Biochemist: How does a minibinder grip long helices where polar glutamines are interspersed with hydrophobic side chains? That is the problem posed by this site on the outer membrane chaperone Skp (OmpH), from the Bacteroidota/Chlorobiota group.

The target: MKKLLIIITIMFLTNHSFSQELKIGYTNVEYILSFLPETKQVQAEVQAYGTQLQNQLQSKITDFQSKADVFQKSAATLTDIIRADKQEELQNLQASIQKFQTEAQTSIQKKEQDLFKPLFEKISNAINTVSEKNNYSHVFSAGVPGVDVLLYARPSDDISLLVFEELGIDPPPTQE

The 74-residue starting binder: QAKAEIKEFLASIVKSFPEALEQFLRSVFSDADGSDDGGGFRRSSRAAFDLIFLELALQYQQILKKLLKSVDKS

Structural biologist: All structures here are computed, and the effect of each substitution is inferred from those predictions rather than measured.

Biochemist: What happens with R to M at position 43 and S to T at position 70 of the binder?

Structural biologist: That design is a poorer predicted binder than the start, which we keep. Both sites are in helix 3. Position 43 makes no steady contact either way, while T70 trades serine's hydrogen bond to target Q72 for packing. Binder R42 also loses target F116 and F120. Either loss could matter.

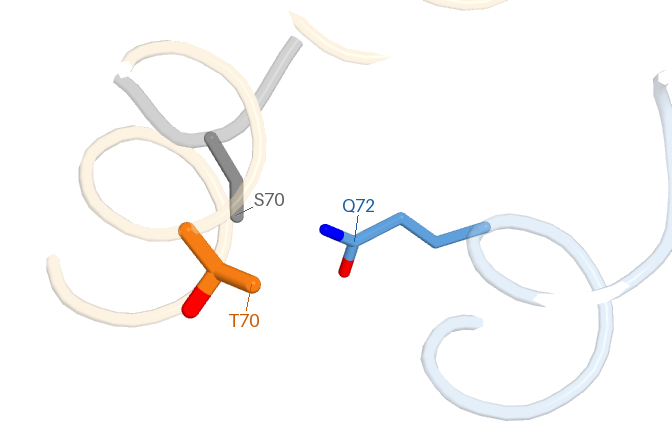
S to T at position 70 beside target Q72, with the old side chain gray, the new one orange and target residues blue. Only one of the repeated predictions is pictured each time, with dashes for its possible hydrogen bonds; only those that persist from model to model count as bonds in the text.

Biochemist: And S to A at position 16, with L to K at position 64?

Structural biologist: It is a far poorer predicted binder, with no reliable placement on the target. Originally, S16 in helix 1 hydrogen-bonds to target Q94 and L64 in helix 3 rests against target F64. Removing a hydroxyl or bringing a charge to that ring could each be responsible.

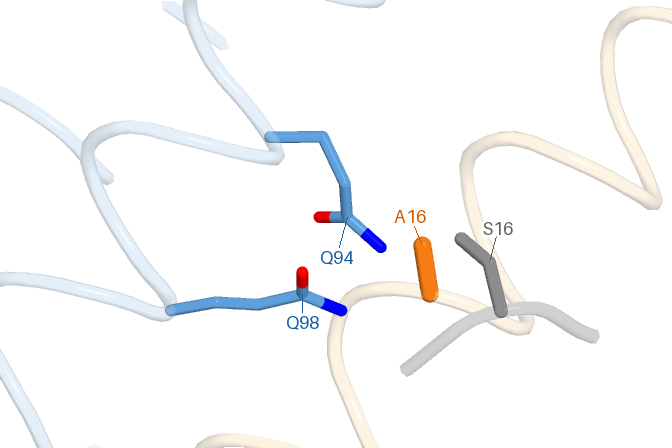
S to A at position 16, overlaid on the earlier pose, with target Q94 and Q98.

Biochemist: What about F to Q at position 17 and S to Q at position 45?

Structural biologist: This gives a better predicted binder, now the best design so far. Loop position 17 only grazes the target with either residue. In helix 3, S45 had no steady partner, whereas Q45 packs against target V46 and hydrogen-bonds to target Q47 and the Q43 backbone. Its longer reach plausibly helps, though neither substitution appears alone.

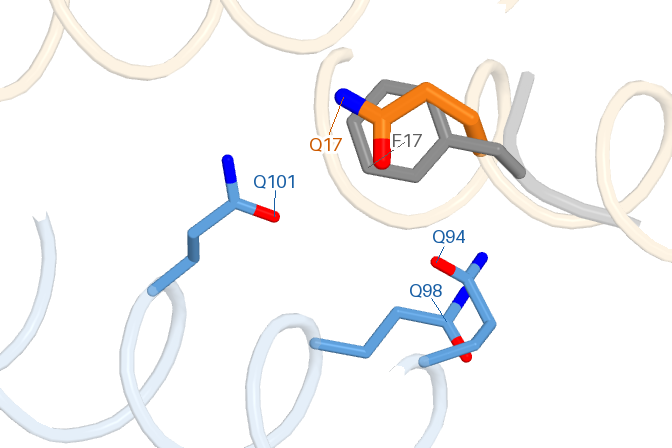
F to Q at position 17, with target Q94, Q98 and Q101.

Biochemist: Building on that, D to E at position 36?

Structural biologist: It is a comparable predicted binder, so we keep aspartate. This loop residue only brushes target P145, and glutamate finds no steady partner.

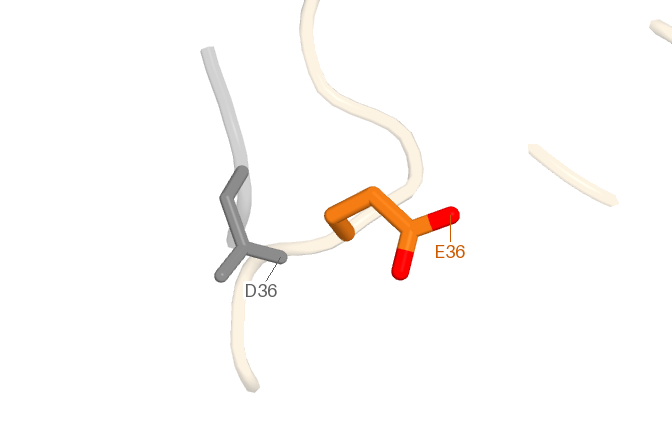
D to E at position 36, with the old binder overlaid on the new pose and no target residue close enough to draw.

Biochemist: R to Y at position 43?

Structural biologist: The result is neither a better nor a poorer predicted binder, and arginine stays. It skims target P145, while tyrosine makes no lasting contact, suggesting a peripheral position.

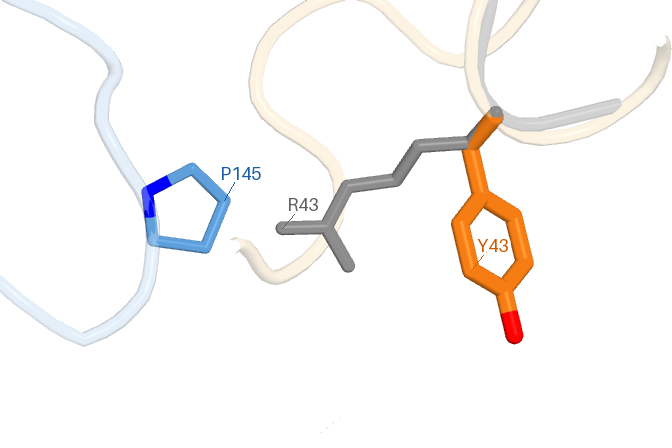
R to Y at position 43, with target P145.

Biochemist: How does F to A at position 41 fare?

Structural biologist: About as good a predicted binder, and it is not carried forward. In helix 3, F41 covers target L33, S34, T39, Q43 and F116, while alanine merely grazes Q43. The contacts don't explain why losing so much costs so little.

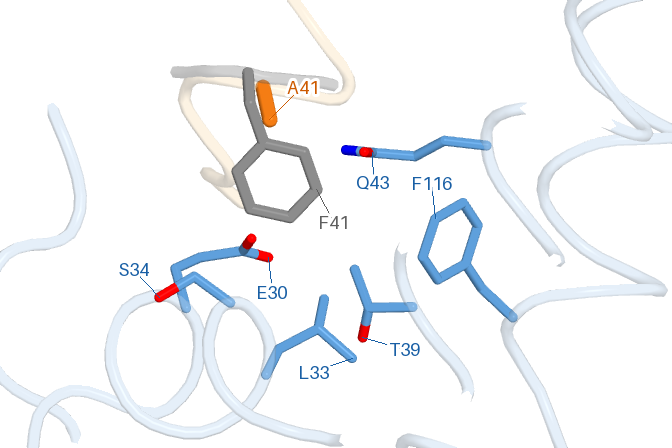
F to A at position 41, with target E30, L33, S34, T39, Q43 and F116.

Biochemist: And F to L at position 49?

Structural biologist: We get a similar predicted binder and retain phenylalanine. Its ring, on helix 3, meets target Q47, G50 and I108. Leucine keeps only G50 of these and adds a backbone hydrogen bond to target Q54, so a smaller hydrophobic residue apparently suffices.

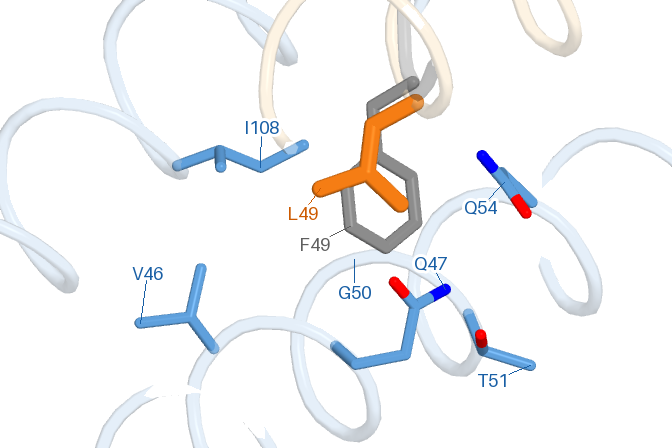
F to L at position 49, with target Q47, G50, Q54 and I108 among the residues drawn.

Biochemist: What of F to K at position 41, I to L at position 52 and Y to L at position 60?

Structural biologist: Together they make a far poorer predicted binder than the best design so far. K41 loses the ring's contacts, but so did alanine, and position 52 still meets target Q54. I suspect position 60, also in helix 3: tyrosine spans target I61, F64, Q94 and I97 and hydrogen-bonds to Q94, whereas leucine reaches only F64. Lysine's charge may also contribute.

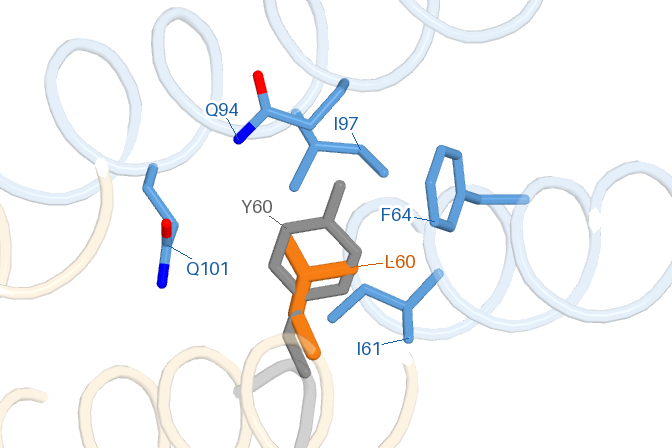
Y to L at position 60, with target I61, F64, Q94, I97 and Q101.

Biochemist: Now F to V at position 41, D to R at position 50 and L to R at position 67?

Structural biologist: That is a poorer predicted binder, and we set it aside. V41 covers less surface, and R67 gains a salt bridge to target D69. However, R50 loses aspartate's hydrogen bond to target Q105, as does binder S27. Releasing Q105 may cost something, although the D50 bond also vanished with L49 without evident harm.

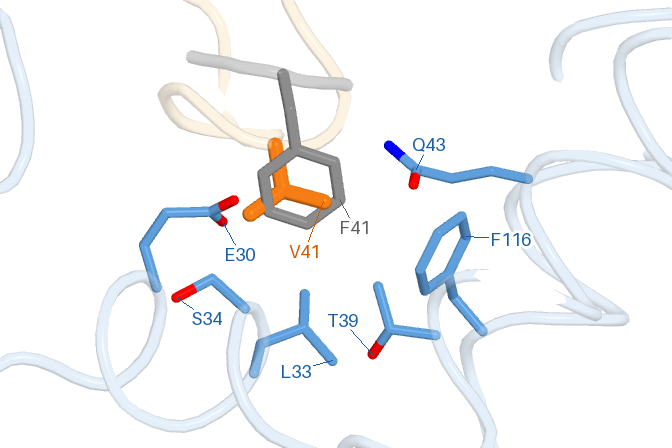
F to V at position 41, with target E30, L33, S34, T39, Q43 and F116.

Biochemist: A to L at position 2, R to F at position 42 and L to I at position 64?

Structural biologist: A poorer predicted binder results, so none is kept. L2 in helix 1 gains packing against target A76 and R83, and I64 still meets target F64. In helix 3, F42 keeps arginine's packing against target F116 and F120 but forfeits its salt bridges to target E30 and E112. Leaving those acids beside an uncharged ring is a plausible cost.

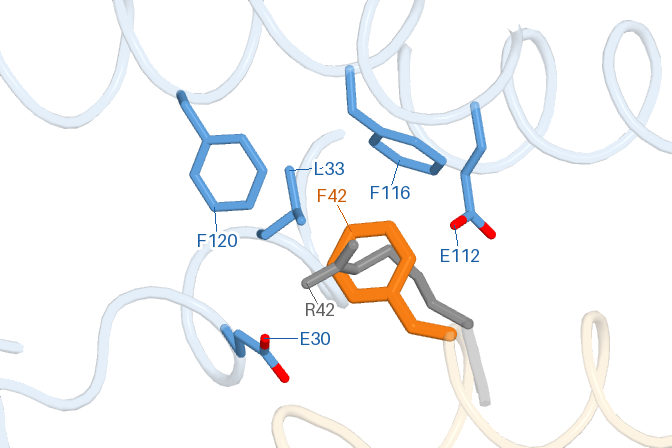
R to F at position 42, with target E30, L33, E112, F116 and F120.

Biochemist: What about F to Q at position 9, I to T at position 52 and S to R at position 70?

Structural biologist: This is an equivalent predicted binder, leaving the best design so far unchanged. F9 in helix 1 lies against target F71, Q87, L90 and Q91, while glutamine meets Q94 instead. T52 and R70 preserve contact with target Q54 and Q72, respectively. New packing by binder R42 and F49 may offset the lost ring.

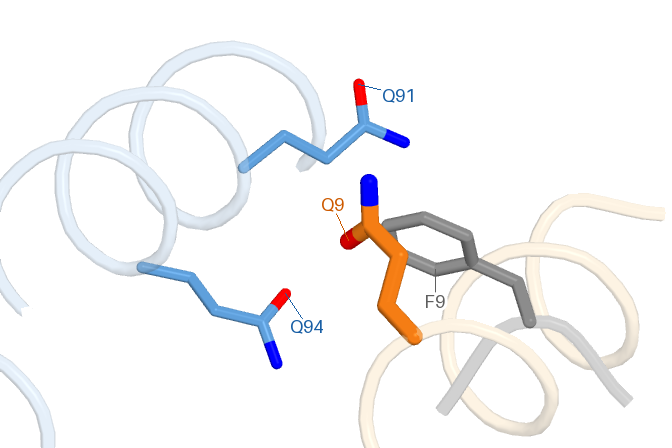
F to Q at position 9, with the old binder overlaid on the new pose, beside target Q91 and Q94.

Biochemist: And S to L at position 35, L to Y at position 56 and L to E at position 64?

Structural biologist: The combination is a far poorer predicted binder, with no trustworthy pose, and is dropped. Loop residue S35 had no steady contact, but L56 in helix 3 nestled among target Q54, L57, Q58 and I61, where tyrosine may be too bulky. A charge again replaces the leucine facing target F64, which is suggestive without isolating the cause.

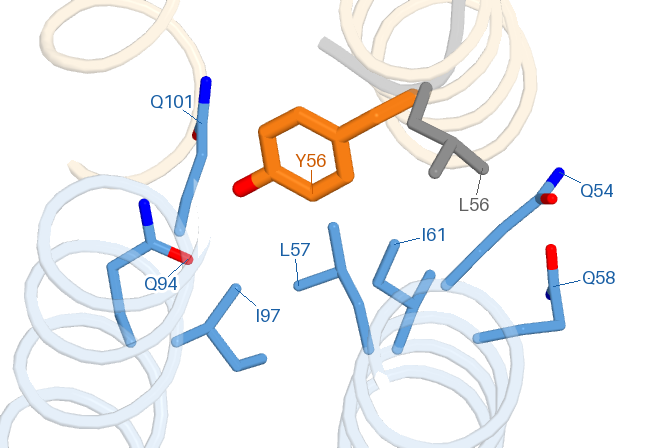
L to Y at position 56, with target Q54, L57, Q58 and I61 among the residues drawn.

Biochemist: F to H at position 9, with Q to N at position 17?

Structural biologist: It is much the same as a predicted binder, and neither is adopted. H9 loses target F71 and L90 but hydrogen-bonds to the target's Q87 backbone, perhaps compensating. N17 only skims target Q101.

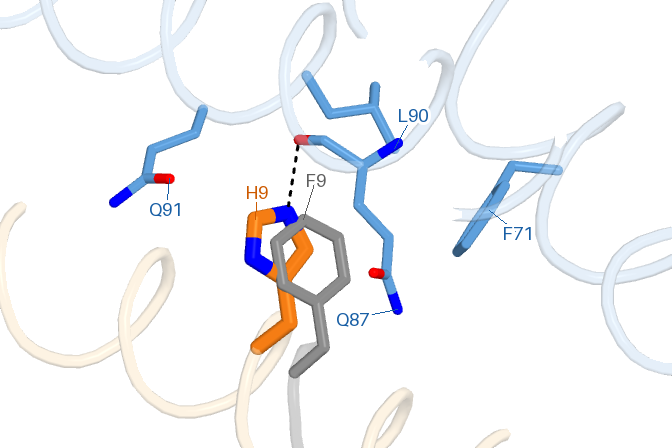
F to H at position 9, with target F71, Q87, L90 and Q91.

Biochemist: I to M at position 13?

Structural biologist: Methionine yields a better predicted binder and the new best design so far. From helix 1 it keeps isoleucine's packing against target F64, L90 and Q94 and adds a backbone hydrogen bond to Q94. Binder I63 also gains target F64. The flexible, unbranched side chain may let the helices settle more snugly.

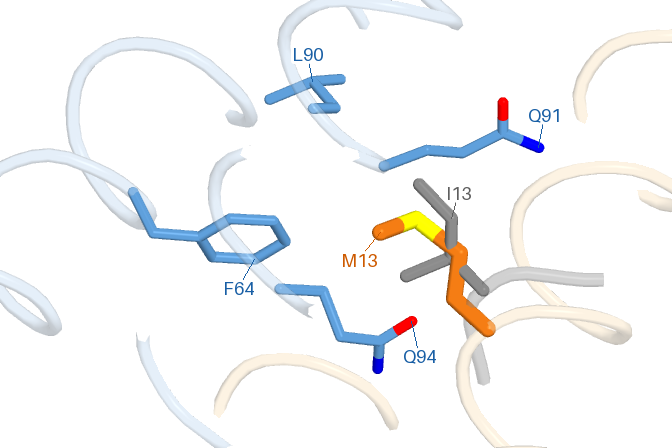
I to M at position 13, with target F64, L90, Q91 and Q94.

Biochemist: On top of that, L to F at position 10, Y to F at position 60 and L to Q at position 67?

Structural biologist: Those produce a better predicted binder, and all are kept. F10 reaches target F71, where leucine by now had no steady contact. F60 retains tyrosine's packing without its hydrogen bond to target Q94, suggesting the hydroxyl is dispensable. Q67 still meets target A68 and adds a hydrogen bond to D69 and a backbone one to Q72. The credit cannot be divided among them.

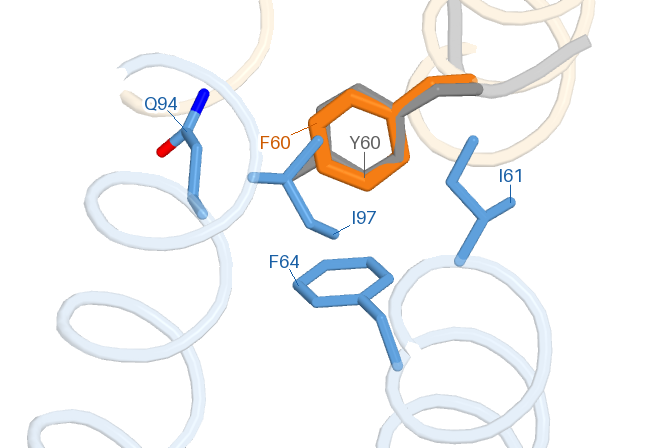
Y to F at position 60, with target I61, F64, Q94 and I97.

Biochemist: Which design is best overall?

Structural biologist: That one, carrying F10, M13, Q17, Q45, F60 and Q67. It is a far better predicted binder than the start, with a confidently modelled interface.

Its sequence: QAKAEIKEFFASMVKSQPEALEQFLRSVFSDADGSDDGGGFRRSQRAAFDLIFLELALQFQQILKKQLKSVDKS

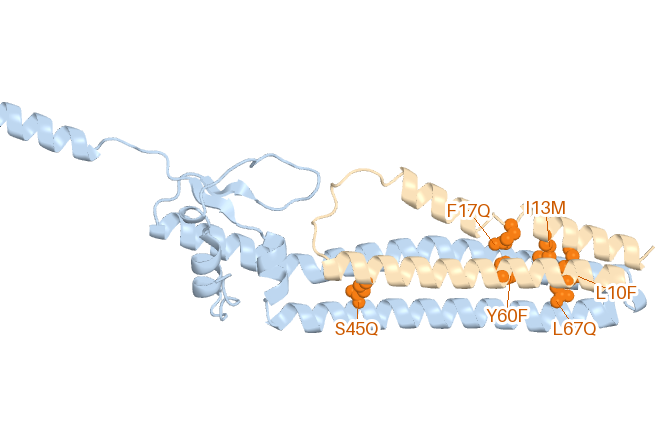
The final complex, with the target pale blue, the binder pale orange and side chains that differ from the start as orange spheres.

Biochemist: So what does this target want?

Structural biologist: The predictions favor hydrophobic side chains around target F64: methionine at binder position 13, an aromatic ring at 60 and leucine at 64. Binder F10, F53 and L56 extend that packing, although F53 is never varied. Around it, they favor glutamines at 45 and 67 for hydrogen bonding, and arginine at 42 for target E30 and E112. Binder positions 9, 17, 36, 41, 43 and 49 tolerate at least some substitutions.

They argue against a charge at binder position 64, leucine at 60, tyrosine at 56 and losing the charge at 42. Each of those warnings comes from combined substitutions, so it remains an inference.